The target is the nucleotide exchange factor GrpE from Lactobacillales.

Target sequence: ISNIQKRNAKERQDAAKYRSQSLAQNLLNVIDNLERAIASPSESEDAQNLKKGIEMVYESFLYALKEEGIEEIDALDQPFDPTLHHAVQTVPVEEGQEADLVVQVYQKGYKLKDRVLRPAMVIVSQ

Starting nanobody, numbered sequentially along the chain: QVQLVESGGGLVQAGGSLRLSCAASGSKLSIYATGWYRQAPGKQRELVAAIASNGGTIYADSVKGRFTLSRDNAKNTVYLQMNSLKPEDTAVYYCNVLTDEPYWGQGTQVTVSS

The two are predicted to dock like this:
Amino acid sequence: ISNIQKRNAKERQDAAKYRSQSLAQNLLNVIDNLERAIASPSESEDAQNLKKGIEMVYESFLYALKEEGIEEIDALDQPFDPTLHHAVQTVPVEEGQEADLVVQVYQKGYKLKDRVLRPAMVIVSQ
Amino acid sequence: QVQLVESGGGLVQAGGSLRLSCAASGSKLSIYATGWYRQAPGKQRELVAAIASNGGTIYADSVKGRFTLSRDNAKNTVYLQMNSLKPEDTAVYYCNVLTDEPYWGQGTQVTVSS
């Protein structure tokens, strides 16, 4: 009974800690779409001004997510970590460059506190 | 629990085409990257193609221009269209969803006769 009570308390703690997990996972597509819109070429002054407004919304969105414990996984120029990153390609180590570094991020990863929502999809030096 | 079912493999003449499917349950393919890998007898498993959540694709050099990867979010399915098949493409093809713990399908055999 004591062990059952401890397990139940742990489960309640985890449920509260990660209560936003399902919502956070669904919002990852929103982040991806905002980034695609920002990355689109803007040639007119009106389009560039709109893009600046979208960038401000994007930054406010990321800030709100961070306050809920949702953060981008550090990847670019970091040591490869298979618990956080998935390597889909490798490239030869260039002169003066260390091996086993993330040299390109193809898809950003996100975590909710210490739980990975989506790993980063990366290219690694070897 | 994530489950993946590959299908669409078979025997085909060189120069022919096949379309592989990877249907997923227990996870949304629109959130995660999905990859197709292959393993020929006596060789290590190698990446064939991957599609990111935003739809961007990466292809192995050996299949560039011949294979096309696509995703249908409504059916929660990823497709690999394989054209201009060569005997060197003979392998078991596996789909893999890159969640926090990657899941693999059971594989589908593709055999290309000369």

Every structure here is a prediction, and every statement about binding is inferred from those structures without measurement.

The first step is S30R/A50V/G56N. Binder S30 grazes target N29, A50 grazes target M121, and the G56 backbone hydrogen-bonds to target Y106. There is reason to expect stronger binding from these mutations, and the variant becomes the reference. R30 hydrogen-bonds to target N26 and V50 packs against M121, while N56 only brushes target R36 and Y106. The longer reach at 30 and added nonpolar surface at 50 may both help.

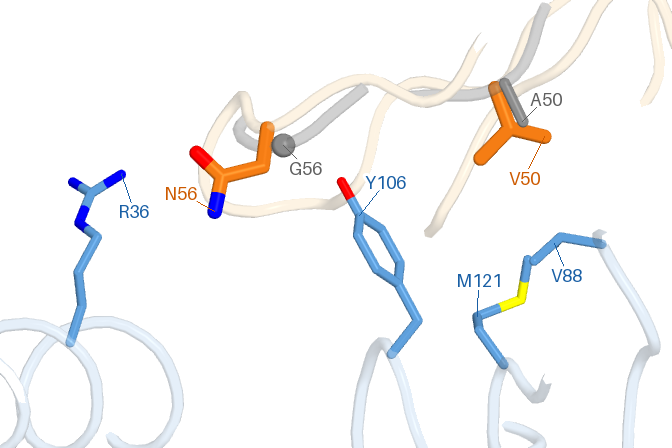
A50V and G56N with target R36, V88, Y106 and M121, with old side chains gray, new ones orange and target residues blue. These views use one predicted model apiece and draw its polar contacts as dashes; the text counts only contacts that most of the models share.

L98V shortens a CDR3 residue that rests on target H86 and M121. It is predicted to favor binding strongly and is carried forward. Valine keeps those contacts and adds target P119. Binder V50 shifts from M121 to target Y106, and the V50 and A52 backbones hydrogen-bond to Y106, although some contacts elsewhere lapse. The smaller side chain probably lets the nanobody seat differently.

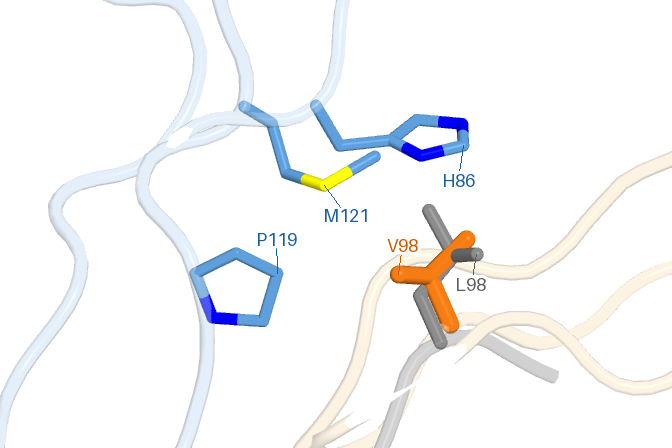
L98V with target H86, P119 and M121.

I31L alters a CDR1 residue that packs against target Q25, N26 and L28. Under this mutation, the modelled interface becomes weaker. Leucine keeps N26 and a backbone hydrogen bond to target R118, but exchanges Q25 and L28 for N29. Isoleucine's branching may suit this helical surface better.

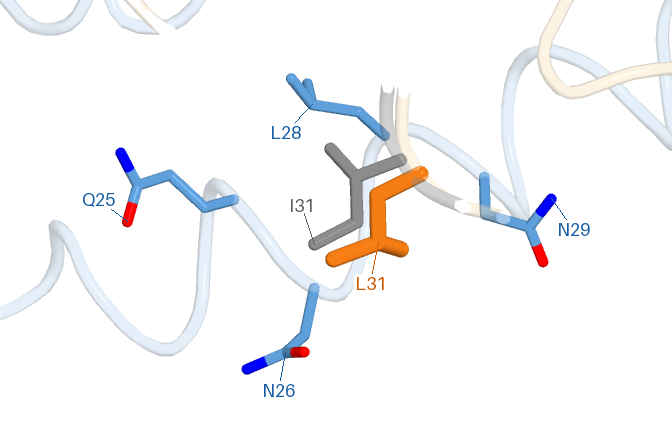
I31L with target Q25, N26, L28 and N29.

T57E replaces a CDR2 threonine that only skims target Y106. With it, the predicted complex seems much more loosely bound. Glutamate also skims Y106, while binder I31 loses target N26 and binder S53 gains a hydrogen bond to target R118. These small shifts do not explain so large a loss.

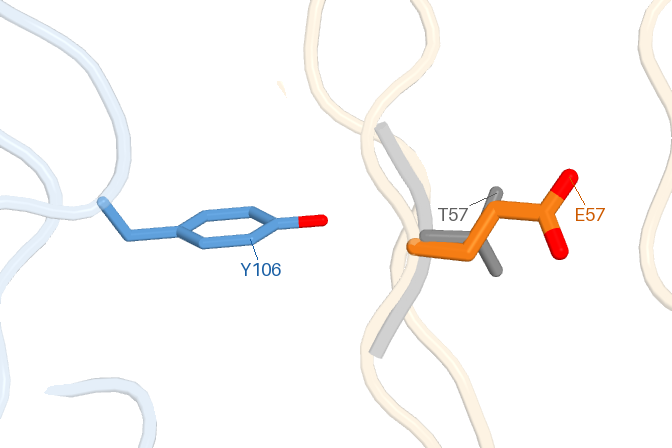
T57E with target Y106.

Next comes I51L/T99I/P102Q. Binder I51 lies lightly against target Y106 and T99 against target L117, R118 and P119, while P102 packs on target H86. In terms of binding, the variant is presumably far inferior to the reference. Q102 and binder Y32 and N54 gain hydrogen bonds, but I31 loses its packing on the target helix. The new polar contacts apparently cannot offset the disturbance, whichever mutation causes it.

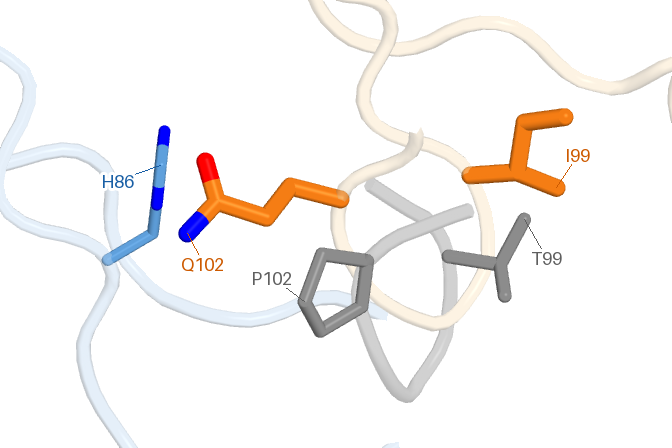
T99I and P102Q with target H86.

V50F enlarges a residue that packs against target Y106 and hydrogen-bonds to it through the backbone. Predicted affinity is reduced. The ring reaches target V88 and M121 as well as Y106, but the backbone bonds from binder positions 50 and 52 to Y106 disappear. Its bulk may push CDR2 out of place.

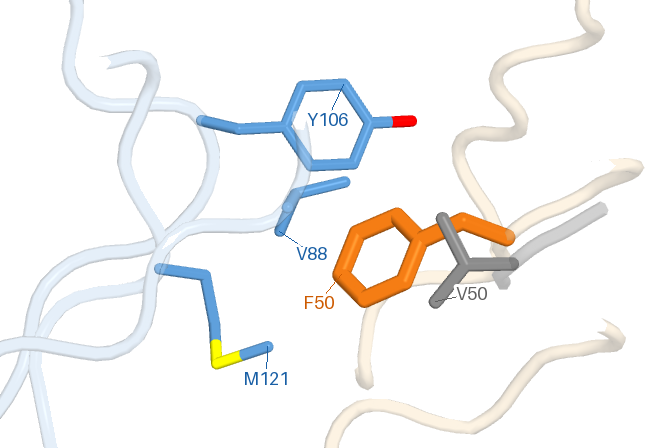
V50F with target V88, Y106 and M121.

In T34S/A52L/N56I/E101G, binder T34 and E101 have no steady target contact. A52 packs against target Y106 and Q107, and the A52 and N56 backbones hydrogen-bond to Y106. There is reason to expect stronger binding, and this variant becomes the reference. Both backbone bonds go, as does the helix packing of binder I31, but L52 extends to target M121 and binder R30 adds hydrogen bonds to target S22 and Q25. Fuller nonpolar packing at 52 is a plausible cause, though no variant isolates it.

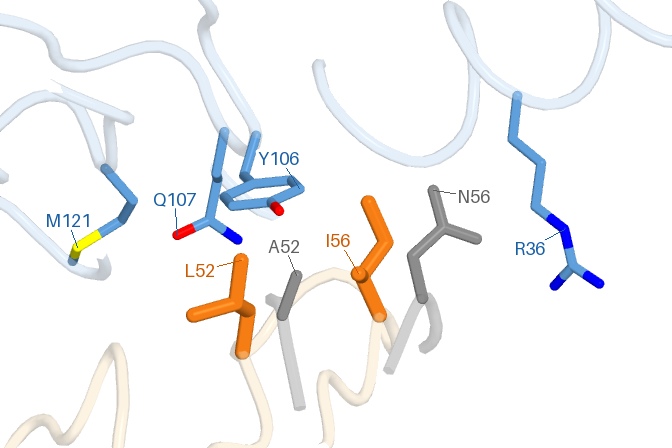
A52L and N56I with target R36, Y106, Q107 and M121.

R30Q/L52H/N96Y/D100L changes both R30, bonded to target S22, Q25 and N26, and L52, packed against target Y106, Q107 and M121. Binder N96 grazes target H86, and D100 grazes target V116, L117 and P119. The set is predicted to disfavor binding strongly. No reliable pose emerges, so the cause is uncertain, though polar histidine may fit leucine's site poorly.

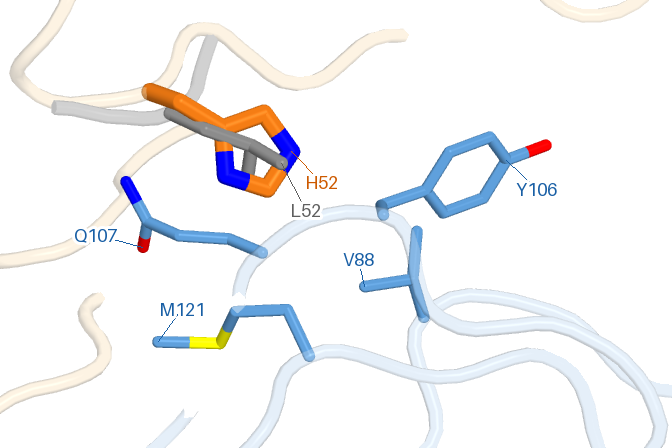
L52H laid onto the reference pose, with target V88, Y106, Q107 and M121.

L52I/S53P/N54D/I58V is confined to CDR2. Binder L52 and I58 pack against target Y106, S53 hydrogen-bonds to target Q107, and N54 touches target D32 and Q107 and bonds to the Y106 backbone. Under these mutations, the interface is expected to become much weaker. The model finds no convincing placement. Proline removes the serine hydroxyl, and aspartate would put a negative charge beside D32, so either could contribute.

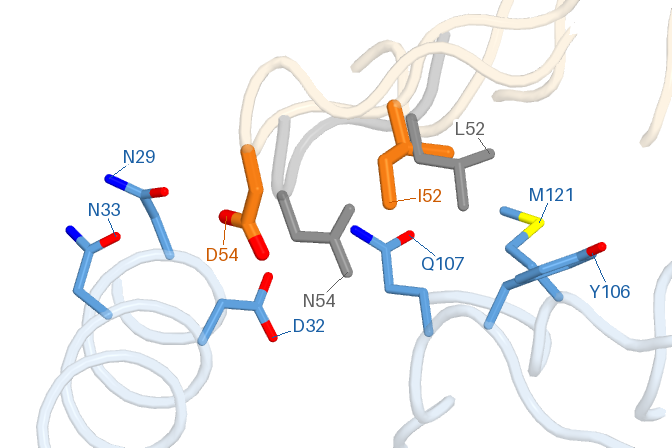
N54D and L52I laid onto the reference pose, with target N29, D32, N33, Y106, Q107 and M121.

L52Y/S53L/I58F/P102T enlarges the binder residues that meet target Y106 and Q107, and replaces a proline now only brushing target H86. With it, the predicted complex seems far more loosely bound. Its geometry is unresolved, but the larger side chains may overcrowd the surface around Y106.

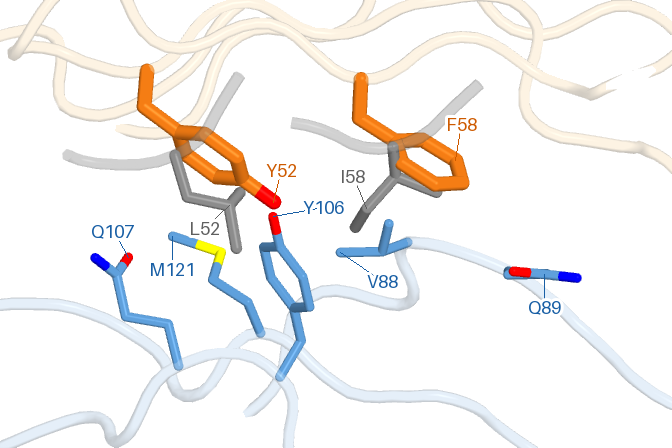
L52Y and I58F with target V88, Q89, Y106, Q107 and M121.

S53L/I58S/V98T changes the binder's contacts with target Q107, with Y106, and with the patch of H86, P119 and M121, respectively. As a binder, the variant is presumably far inferior to the reference. It has no dependable pose. A hydroxyl is lost where it made a hydrogen bond and others appear at nonpolar contacts, so each mutation is suspect.

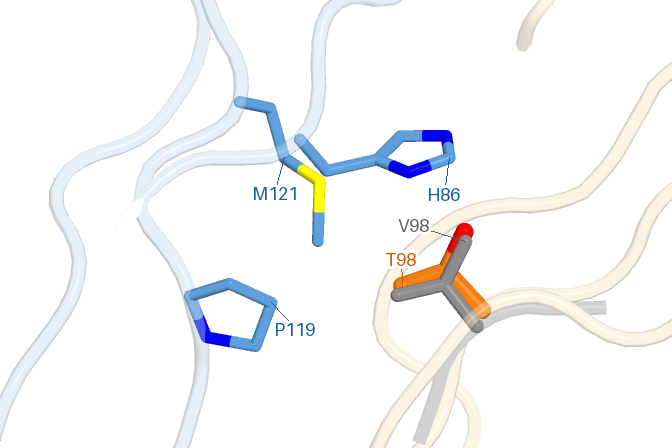
V98T with target H86, P119 and M121.

Y32H swaps a CDR1 ring that lies against target L28 and R118. Predicted affinity is essentially unchanged, and the reference stays. Histidine keeps R118 and loses L28, suggesting that a smaller ring suffices.

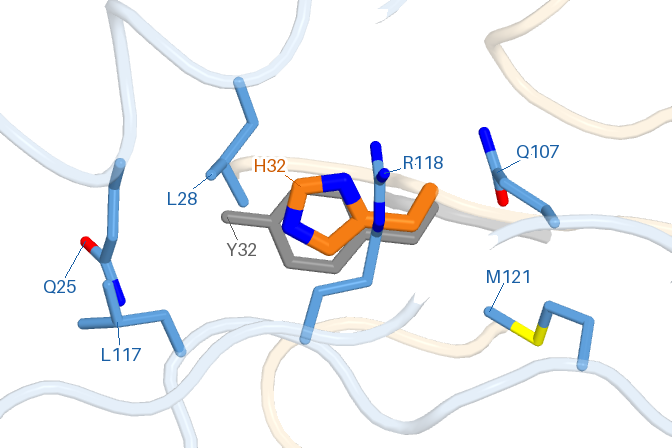
Y32H with target Q25, L28, Q107, L117, R118 and M121.

R30K replaces the arginine that hydrogen-bonds to target S22, Q25 and N26. There is reason to expect binding that is neither stronger nor weaker, and arginine is retained. Lysine merely brushes Q25 and N26, so those bonds seem dispensable, perhaps because they are exposed to water.

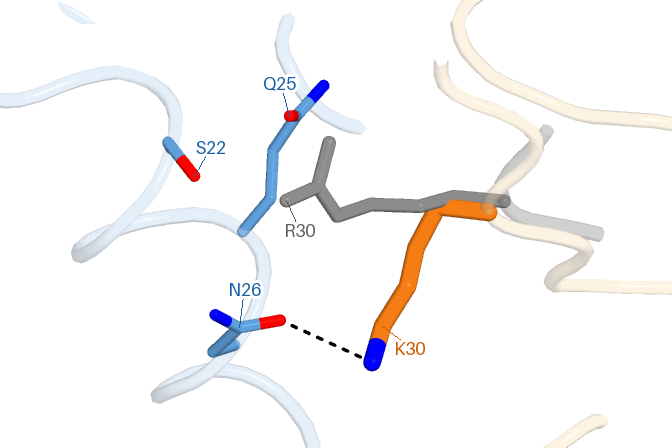
R30K with target S22, Q25 and N26.

R30L/S53L/P102D changes the same arginine, the serine bonded to target Q107 and the proline near target H86. It is predicted to disfavor binding strongly. L30 packs against target Q25 and N26, and D102 hydrogen-bonds to H86. L53 touches target N29 and bonds to Q107 through its backbone, while binder N54 loses its hold on Q107 and the target Y106 backbone. Bulk at 53 may displace its neighbor.

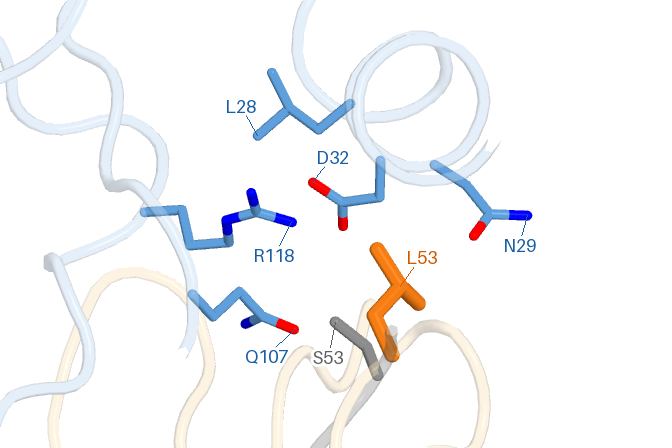
S53L with target L28, N29, D32, Q107 and R118.

In A33N/S53N/N54D, binder A33 starts against target M121, S53 is bonded to target Q107, and N54 lies beside target D32. Under these mutations, the interface is expected to become much weaker. No trustworthy pose results. Charge repulsion from D32 is again possible, as is a poor fit of asparagine against methionine.

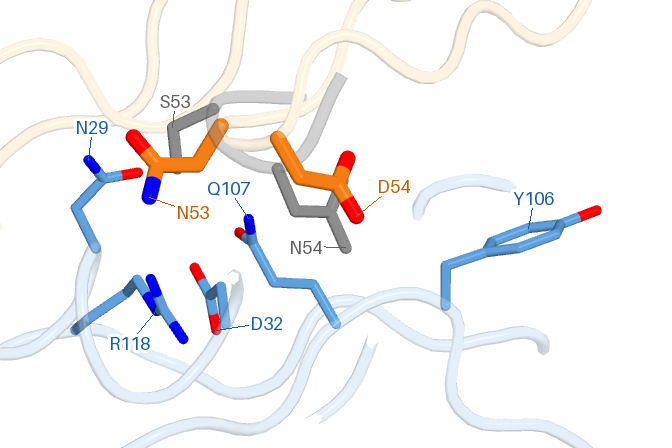
N54D and S53N laid onto the reference pose, with target N29, D32, Y106, Q107 and R118.

R30S/V98N/D100N changes the arginine on the target helix, the valine on target H86, P119 and M121, and an aspartate skimming target V116, L117 and P119. With it, the predicted complex seems far more loosely bound. S30 only grazes target N29, and N100 remains peripheral. N98 keeps valine's partners and hydrogen-bonds to H86, but burying an amide there may cost more than the bond returns.

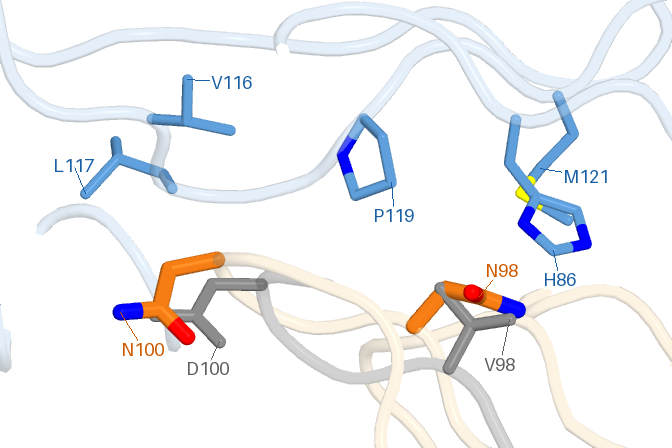
V98N and D100N with target H86, V116, L117, P119 and M121.

The best design comes from the seventh step and carries S30R/T34S/A50V/A52L/G56I/L98V/E101G relative to the start. It is predicted to bind far better than the starting nanobody, with a confidently modelled interface.

Final sequence: QVQLVESGGGLVQAGGSLRLSCAASGSKLRIYASGWYRQAPGKQRELVAVILSNGITIYADSVKGRFTLSRDNAKNTVYLQMNSLKPEDTAVYYCNVVTDGPYWGQGTQVTVSS

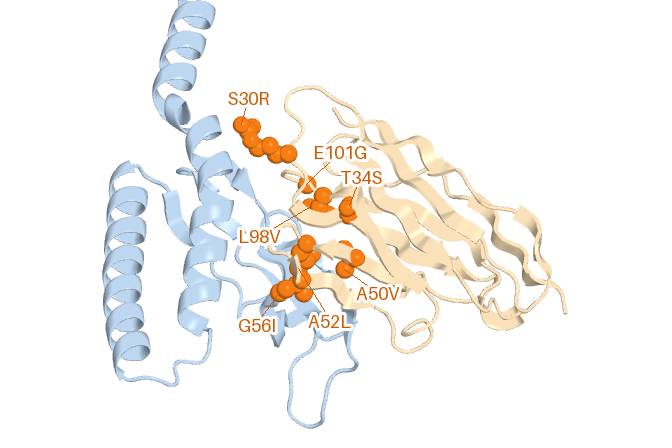
The final complex, with the target pale blue, the binder pale orange and side chains that differ from the start as orange spheres.

The predictions favor modestly sized nonpolar side chains against the target's strands. The clearest case is valine at binder position 98, on target H86, P119 and M121. Binder L52 and I58 cover target Y106, A33 meets target M121, and valine is preferred to phenylalanine at 50. Framework Y37 bonds to the target V88 backbone, and L47 rests on target Q89.

Around target Q107 and D32, the models favor small, neutral polar residues, namely binder S53 and N54. Toward the target helix, arginine or lysine serves at binder 30, isoleucine is preferred to leucine at 31, and tyrosine or histidine serves at 32.

The predictions argue against glutamate at binder 57. They also caution against replacing S53, an acid at 54, rings at 52 or 58, and polar residues at 98, although these were tested only in combinations. Added hydrogen bonds alone do not assure better predicted binding.